# Changing a minibinder against Austinoid biosynthesis cluster protein S

The target was Austinoid biosynthesis cluster protein S, from Aspergillus.

Target sequence: MSIRERLLATVSRYIAAYNEFDPSAMKTVRTVSCLTHGIAPTCKFTQSVEEHTKHMMLSRGVFRSVNASIVDDGTTVVDEGSRKVVVKVKLRCETIVGPYENEAMFIMAMDEEGTLVDGIFQFLDTACFRQFQGRLEEAHVSRD

Starting binder: MDKDLKLFFDFVDNIDALTEEEKEELKEYVENGNPDGETIRAIIIPLAALFWLKGDLTNKEALDVVDKVEENA

Here is the predicted structure of the unmutated complex.
Amino acid sequence: MSIRERLLATVSRYIAAYNEFDPSAMKTVRTVSCLTHGIAPTCKFTQSVEEHTKHMMLSRGVFRSVNASIVDDGTTVVDEGSRKVVVKVKLRCETIVGPYENEAMFIMAMDEEGTLVDGIFQFLDTACFRQFQGRLEEAHVSRD
Amino acid sequence: MDKDLKLFFDFVDNIDALTEEEKEELKEYVENGNPDGETIRAIIIPLAALFWLKGDLTNKEALDVVDKVEENA
């Protein structure tokens, strides 16, 4: 298997684990030192594997299902030398307030073997996320 | 006061986005249900997720809630 094929296979396993929506599955596809970064200016964060695990567990209180898929629109970049892959990911979620969709660019750095994710940088559509936050706020007020 | 009911009251009190009236209504609603500790802890998680994703709790505050729920279990 070429290094390119190995890197893309690792991305695919990460996306599959993401879609299992299960913290244990997500731990199996990342190194123990992996950091997940939100890099959109109005939605910045950095999380360890443990913090991201707790984040995912908590998000089940709002998200009923998550579907992430790679967008095949020519924007995928594989850099073998740095072991990085850039993919556009479409997110489709069922939530307590109905469907939520977003898109994000993921920059994923792999370990030396190219088989585990060692770093993730996410840039999502923050206007879309803010609209979703507004839907959560409206539902809370309407129910009370 | 039961340790899990106290955990719930403290959780509600730390949500600055709620008015004092809303805090009291939530506390009364849960207390009047006479829930056991497991039920109380199970209520906190989806509420914390809602307030967190609405932007009313920071990432750290939300993680602290999860930690406190686990400590009481």
């Amino acid at each position: 298997m070429s290094i390119r094929e190995r890197l893309l296979a690792t991305v695919s396993r990460y996306i599959a684990a993401y879609n299992e929506f299960d913290p244990s599955a997500m731990k199996t596809v990342r190194t123990v030192s992996c950091l997940t970064h939100g890099i959109a200016p109005t939605c910045k964060f950095t999380q360890s594997v443990e913090e991201h695990t707790k984040h995912m567990m908590l998000s089940r209180g709002v998200f009923r299902s998550v579907n992430a898929s790679i967008v095949d629109d020519g924007t995928t970049v594989v850099d073998e030398g740095s072991r990085k892959v850039v993919v556009k990911v479409k997110l489709r979620c069922e939530t307590i307030v109905g469907p939520y969709e977003n898109e994000a660019m993921f920059i994923m750095a792999m370990d030396e073997e190219g088989t585990l994710v060692d770093g993730i940088f996410q840039f999502l559509d923050t206007a879309c996320f803010r609209q979703f936050q507004g839907r959560l706020e409206e539902a809370h007020v309407s129910r009370d | 006061m039961d340790k899990d009911l106290k955990l719930f009251f403290d959780f509600v009190d730390n949500i600055d986005a709620l008015t004092e009236e809303e805090k009291e209504e939530l506390k009364e609603y849960v207390e009047n249900g006479n829930p056991d500790g497991e039920t109380i802890r199970a209520i906190i998680i989806p509420l914390a997720a809602l307030f967190w994703l609405k932007g009313d709790l920071t990432n750290k505050e939300a993680l602290d809630v999860v930690d406190k729920v686990e400590e009481n279990a």

Every structure and outcome here was computed by a predictive model, and none was confirmed by experiment.

## Lys54His

In the binder's third helix, Lys54 lay against the target's Leu136 and Glu137, forming a salt bridge with Glu137 and a hydrogen bond with His140. With histidine in its place, the mutant was less likely to bind, by the model, than the starting design. No reliable bound structure emerged. Histidine is shorter and usually uncharged, so it may have been unable to keep the salt bridge.

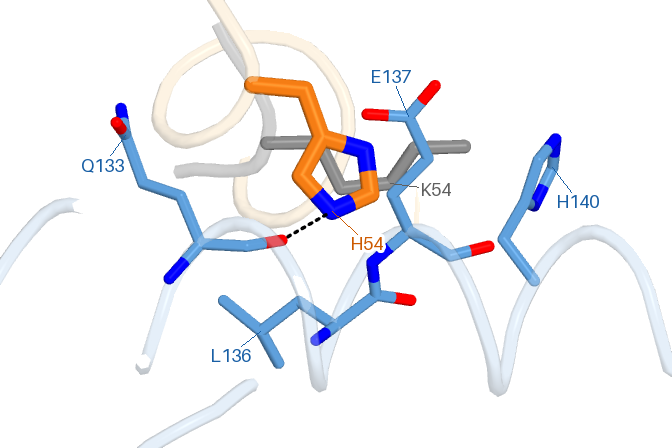
Lys54His, with the old side chain in gray, the new one in orange, and the target's Gln133, Leu136, Glu137 and His140 in blue. Dashes in these pictures mark polar contacts in a single prediction; the text follows the consensus of the predictions, so the two can differ.

## Trp52Gln

Glutamine replaced Trp52, a third-helix residue whose rings rested on the target's His55, Leu58 and Ser59. The change was predicted to diminish binding and was dropped. The model could not place this mutant with confidence, but a small polar amide was probably a poor substitute for a broad aromatic surface.

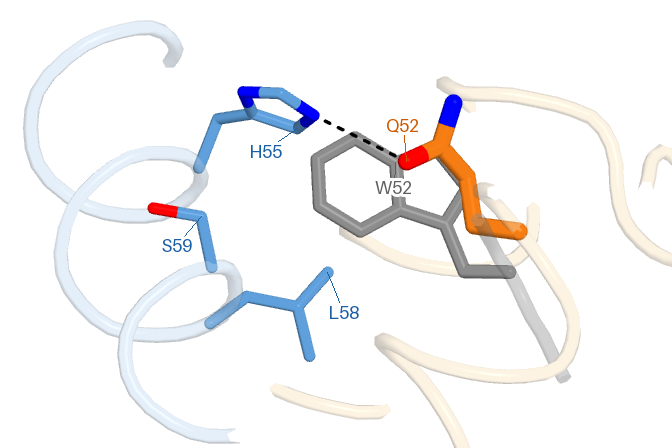
Trp52Gln beside the target's His55, Leu58 and Ser59.

## Trp52Phe and Asn59Phe

This mutant put phenylalanine at both Trp52, which covered the target's His55, Leu58 and Ser59, and Asn59, a fourth-helix residue that grazed the target's Phe45 and Gln47. It was expected to be a weaker binder than the starting design. Its position on the target was uncertain, and either the smaller ring at 52 or the added bulk at 59 could have been responsible.

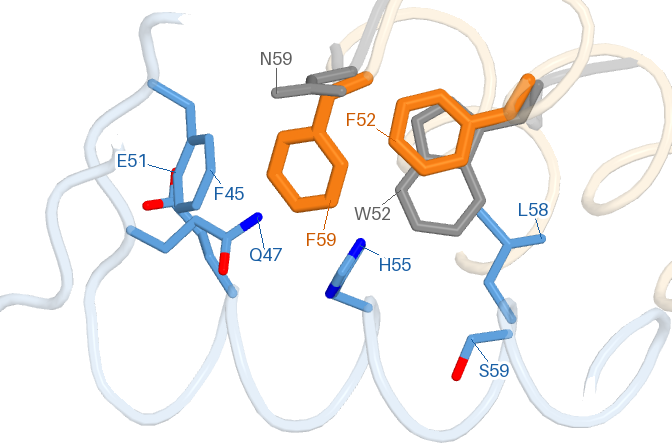
Trp52Phe and Asn59Phe with the target's Phe45, Gln47, Glu51, His55, Leu58 and Ser59.

## Ile45Met

Ile45, in the binder's third helix, only brushed the target's Leu58. Changing it to methionine was predicted to boost binding greatly, and this mutant became the best design so far.

Met45 now packed against the target's Leu58, while the binder's Lys54 lost its packing on the target's Glu137 but kept the salt bridge. Methionine is longer and more flexible than branched isoleucine, which likely let it reach a hydrophobic surface that had been just too far away.

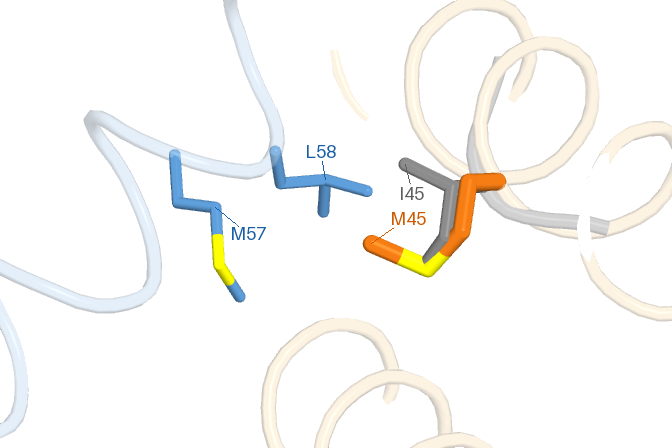
Ile45Met next to the target's Met57 and Leu58.

## Lys54His with Met45 in place

The Lys54His change was repeated on the Met45 design, where the lysine touched the target's Leu136 and His140, hydrogen-bonded to His140 and paired with Glu137. The result was expected to be a far weaker binder and was set aside. Again there was no dependable pose, and losing the long, positively charged side chain remained a plausible cause.

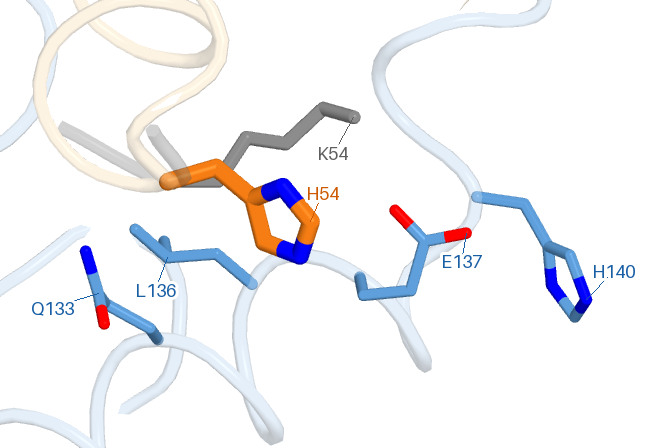
Lys54His among the target's Gln133, Leu136, Glu137 and His140.

## Trp52Met

The binder's Trp52, still lying across the target's His55, Leu58 and Ser59, became methionine. By the model, this mutant was far less likely to bind than the best design so far.

Met52 held on to the target's His55 and Leu58 but missed Ser59. The binder's Asn59 also lost the packing and backbone hydrogen bond it had been making with the target's His55. Hydrophobicity alone seemed insufficient here: tryptophan's wide, rigid rings may also have kept neighboring residues seated.

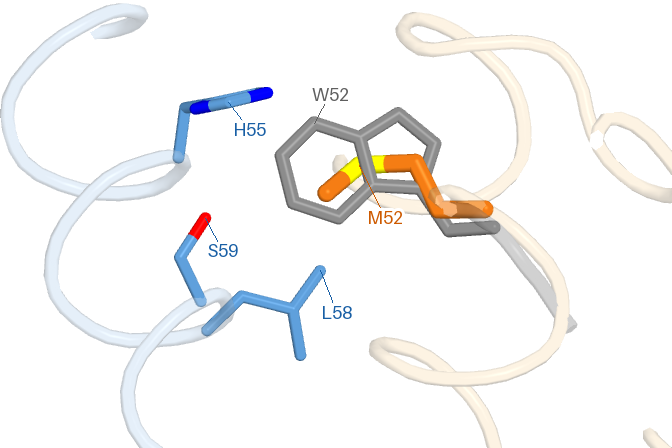
Trp52Met with the target's His55, Leu58 and Ser59.

## Leu18Tyr

Tyrosine replaced Leu18, a binder loop residue in marginal contact with the target's His140. The change was predicted to diminish binding, so leucine stayed.

Tyr18 nevertheless packed against that histidine and formed a hydrogen bond to it. These contacts did not explain the outcome, a reminder that a new interaction need not make a better design.

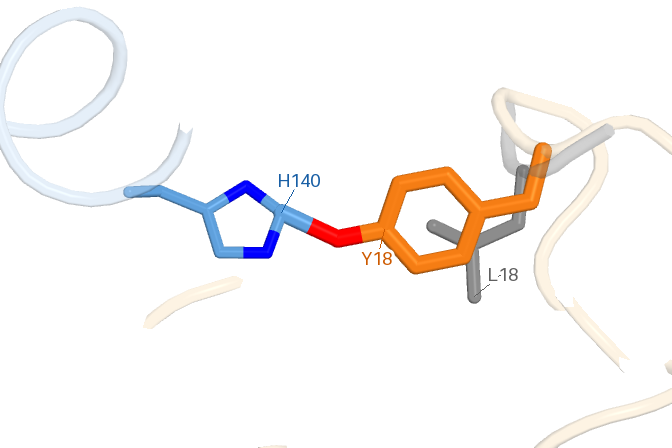
Leu18Tyr near the target's His140.

## Leu50Phe

In the binder's third helix, Leu50 sat against the target's Leu136. Phenylalanine there made the mutant far more likely to bind, by the model. Carrying Met45 and Phe50, it became the best design so far.

The ring kept the contact with Leu136 and extended to the target's Ile96 and His140. Elsewhere, the binder's Glu22 gained a hydrogen bond to that histidine and was no longer near the target's like-charged Asp144. The binder's Lys54 and Leu53 added packing on the target's Glu137 and Ser59, respectively. The larger side chain probably filled a partly empty hydrophobic patch and helped the surrounding interface settle.

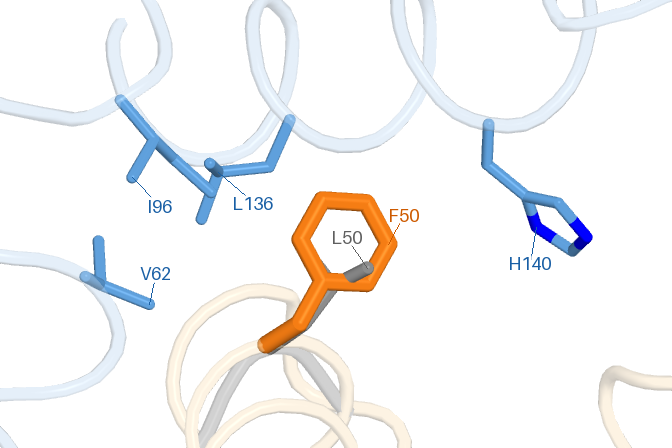
Leu50Phe among the target's Val62, Ile96, Leu136 and His140.

## Pro46Ala

The binder's Pro46, which skimmed the target's Gly61 from the third helix, became alanine. Predicted binding was essentially unchanged, and the best design so far stayed as it was. Ala46 made no consistent contact with the target, suggesting that this side chain contributed little to the interface directly.

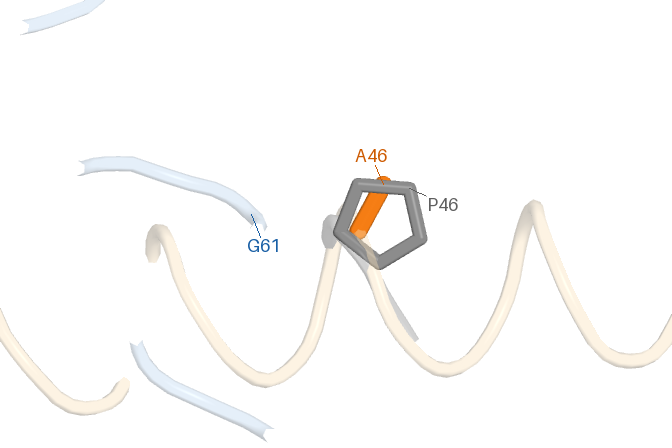
Pro46Ala near the target's Gly61.

## Lys54Val

Valine took the place of the binder's Lys54, which ran along the target's Leu136, Glu137 and His140, making its salt bridge and hydrogen bond. This was predicted to diminish binding sharply.

Val54 still touched Leu136 and Glu137, but both polar interactions vanished. The binder also lost Glu22's hydrogen bond to the target's His140, Phe50's contact with Ile96 and Leu53's contact with Ser59. Together with the histidine mutants, this suggested a need for lysine's reach and charge.

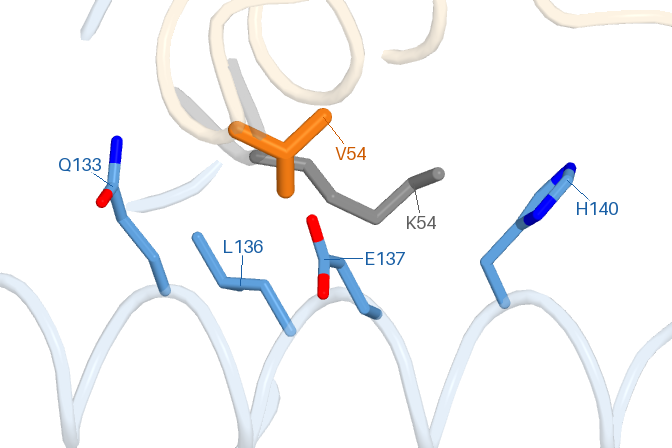
Lys54Val with the target's Gln133, Leu136, Glu137 and His140.

## Asn59Tyr

The binder's Asn59 nestled against the target's His55 and shared a backbone hydrogen bond with it. With tyrosine there, the mutant was expected to be a much weaker binder. The model found no trustworthy pose. A bulky ring may not have fit where the chains approached so closely, an idea also consistent with the mutant containing Asn59Phe.

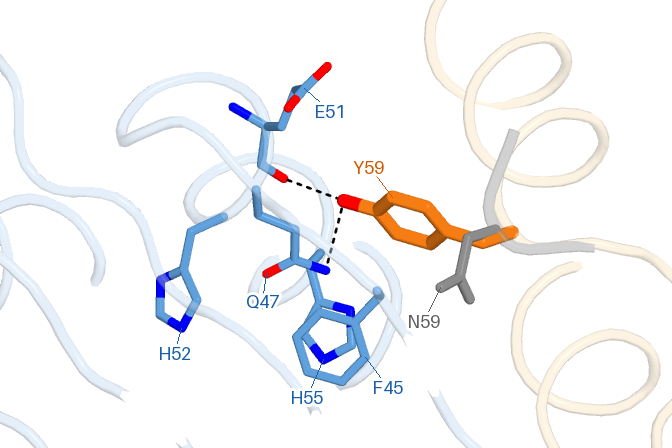
Asn59Tyr beside the target's Phe45, Gln47, Glu51, His52 and His55.

## Ala49Met and Phe51Pro

Two third-helix residues changed together. Ala49, tucked against the target's Leu58 and Gly61, became methionine, and Phe51, resting on the target's His140, became proline. By the model, the mutant was much less likely to bind.

Its contacts could not be assigned reliably. Methionine might have crowded a tight spot, while proline removed an aromatic ring and might have disrupted the helix. Their effects could not be separated.

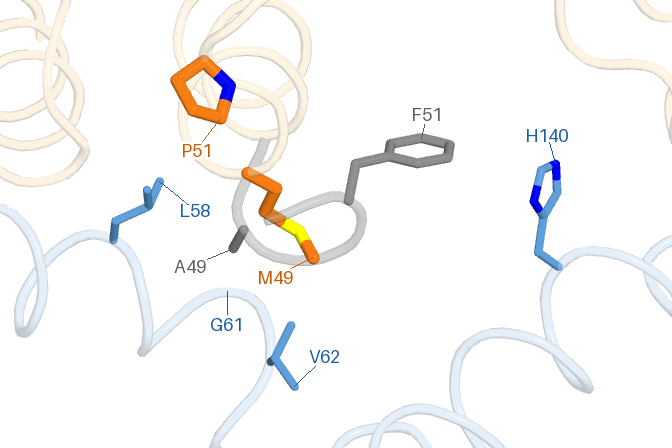
Ala49Met and Phe51Pro, overlaid on the earlier design's pose, with the target's Leu58, Gly61, Val62 and His140.

## Leu53Lys

Lysine replaced Leu53, a third-helix residue that touched the target's Ser59, Val62 and Phe63 and made a backbone hydrogen bond with Gln133. The change was predicted to diminish binding greatly, and no convincing complex was obtained. Burying a charge against valine and phenylalanine would likely cost the lysine its surrounding water with little in return.

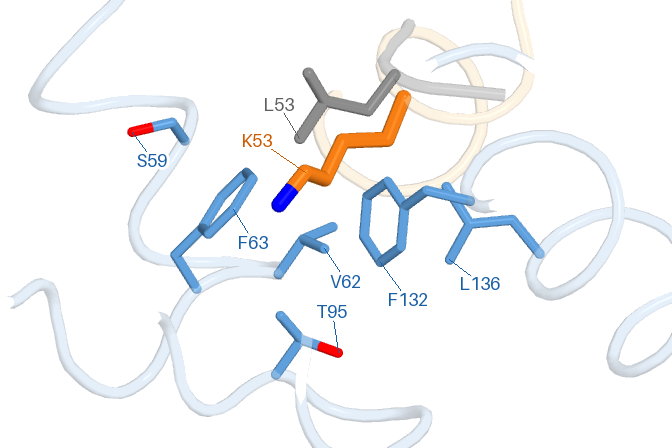
Leu53Lys, overlaid on the earlier design's pose, with the target's Ser59, Val62, Phe63, Thr95, Phe132 and Leu136.

## Ala49Asn

The binder's Ala49, whose methyl group met the target's Leu58 and Gly61, became asparagine. A far weaker binder was expected from this change, and the model left its placement unresolved. Glycine's lack of a side chain lets another helix come very close, so there was probably little room for a larger, polar group.

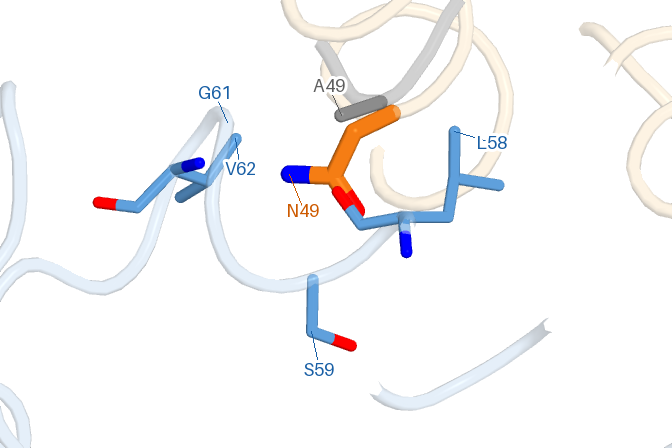
Ala49Asn with the target's Leu58, Ser59, Gly61 and Val62.

## Asp67Phe

Asp67, in the binder's fourth helix, formed a salt bridge with the target's own Lys54. Swapping the aspartate for phenylalanine left the mutant about as likely to bind, by the model, and the change was not kept.

Phe67 made only glancing contact with the target's Glu50 and Lys54, while the binder's Glu70 picked up a salt bridge to that lysine. This neighboring acid may have compensated for the missing one.

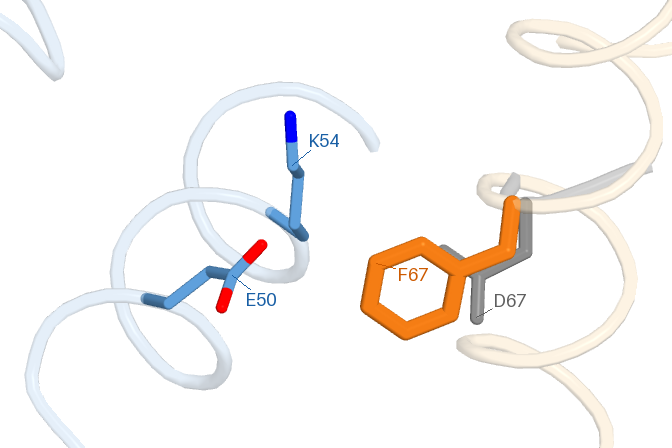
Asp67Phe near the target's Glu50 and Lys54.

## Glu22Gln and Ala49Met

Glutamine replaced the second helix's Glu22, which hydrogen-bonded to the target's His140 and lay against Arg143 in a salt bridge. Methionine replaced the binder's Ala49, opposite the target's Leu58 and Gly61. The pair was predicted to diminish binding steeply.

There was no reliable structure to inspect. Crowding at position 49 would fit every mutant that enlarged it, but the lost charge at position 22 could also have mattered.

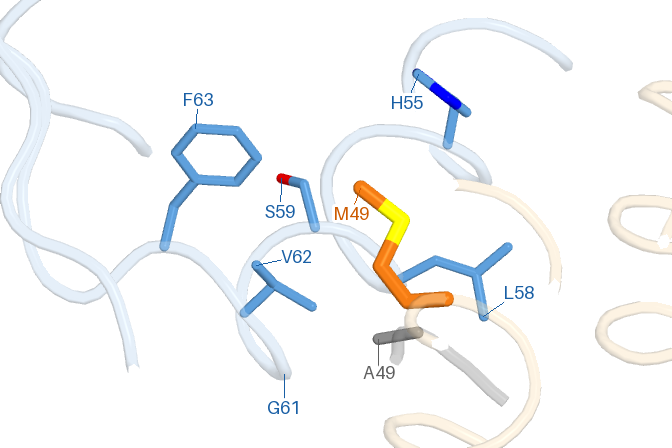
Ala49Met among the target's His55, Leu58, Ser59, Gly61, Val62 and Phe63.

## Ala48Asn and Val66Trp

The third helix's Ala48, which just reached the target's Leu58, became asparagine. The fourth helix's Val66, which leaned on the target's Lys54 and Leu58, became tryptophan. This mutant was expected to be a far weaker binder than the best design so far.

Asn48 packed against the target's Leu58, and Trp66 added the target's Met57 to valine's contacts, but the binder's Met45 lost its hold on Leu58. One or both larger residues may have displaced a more valuable interaction than they supplied.

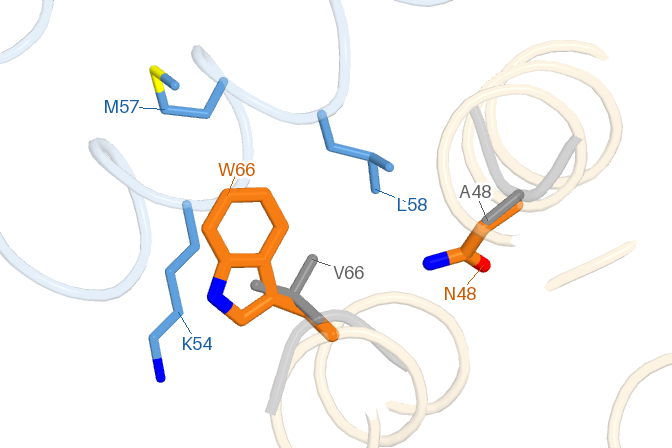
Ala48Asn and Val66Trp with the target's Lys54, Met57 and Leu58.

## Pro46Ala and Ala48Gly

The binder's Pro46 became alanine and its Ala48 became glycine. The old residues had lightly touched the target's Gly61 and Leu58, respectively. The mutant was expected to be a stronger binder, and both changes were kept.

Ala46 had no lasting target contact and Gly48 only grazed the target's Leu58, so the contacts offered no explanation. Since Pro46Ala alone had made little difference, the gain presumably came from Gly48 or the combination, perhaps through a small adjustment of the helix.

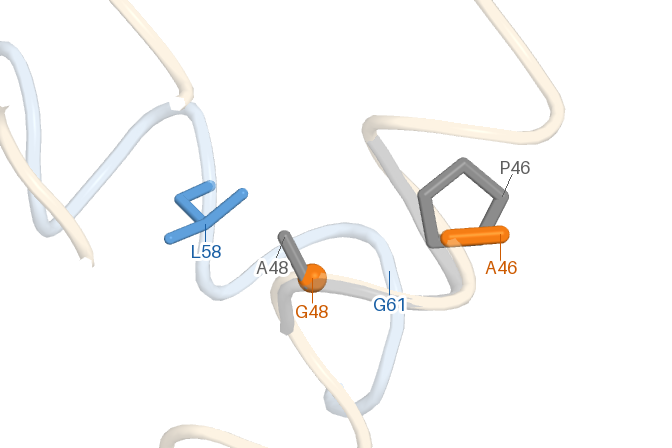
Pro46Ala and Ala48Gly beside the target's Leu58 and Gly61.

## The design with Ile45Met, Pro46Ala, Ala48Gly and Leu50Phe

That mutant was the best overall. Its interface was confidently predicted, and by the model it was far more likely to bind than the starting design.

Final binder: MDKDLKLFFDFVDNIDALTEEEKEELKEYVENGNPDGETIRAIIMALGAFFWLKGDLTNKEALDVVDKVEENA

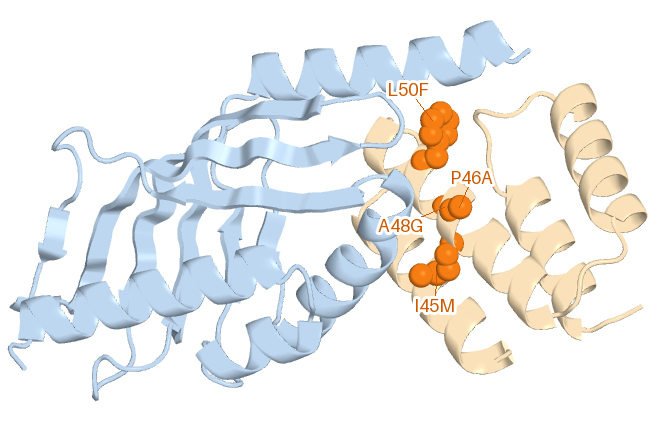
The whole final complex, with the target in pale blue, the binder in pale orange, and side chains that differ from the start as orange spheres.

## What this target wants from a binder

The predictions favored a largely hydrophobic third helix spanning the target's surfaces around Leu58 and Leu136. The largest gains came from a flexible methionine at binder position 45, reaching the target's Leu58, and an aromatic ring at 50, reaching the target's Ile96, Leu136 and His140.

Along that helix, they favored a small alanine at 49, a broad tryptophan at 52, a nonpolar leucine at 53, and a long, positive lysine at 54 to meet the target's Glu137 and His140. Alanine at 46 and glycine at 48 helped as a pair, and in the fourth helix a compact asparagine suited position 59. The binder's Glu22, Phe51, Leu63 and Val66 also made contacts but were never tested individually, while its Asp67 appeared replaceable with another acid nearby.

The predictions argued against enlarging binder positions 49 or 59, shrinking 52, putting lysine at 53, shortening and neutralizing 54, or placing tyrosine at 18. They also suggested avoiding added bulk around the target's Leu58 when it comes at the cost of the binder's Met45 contact.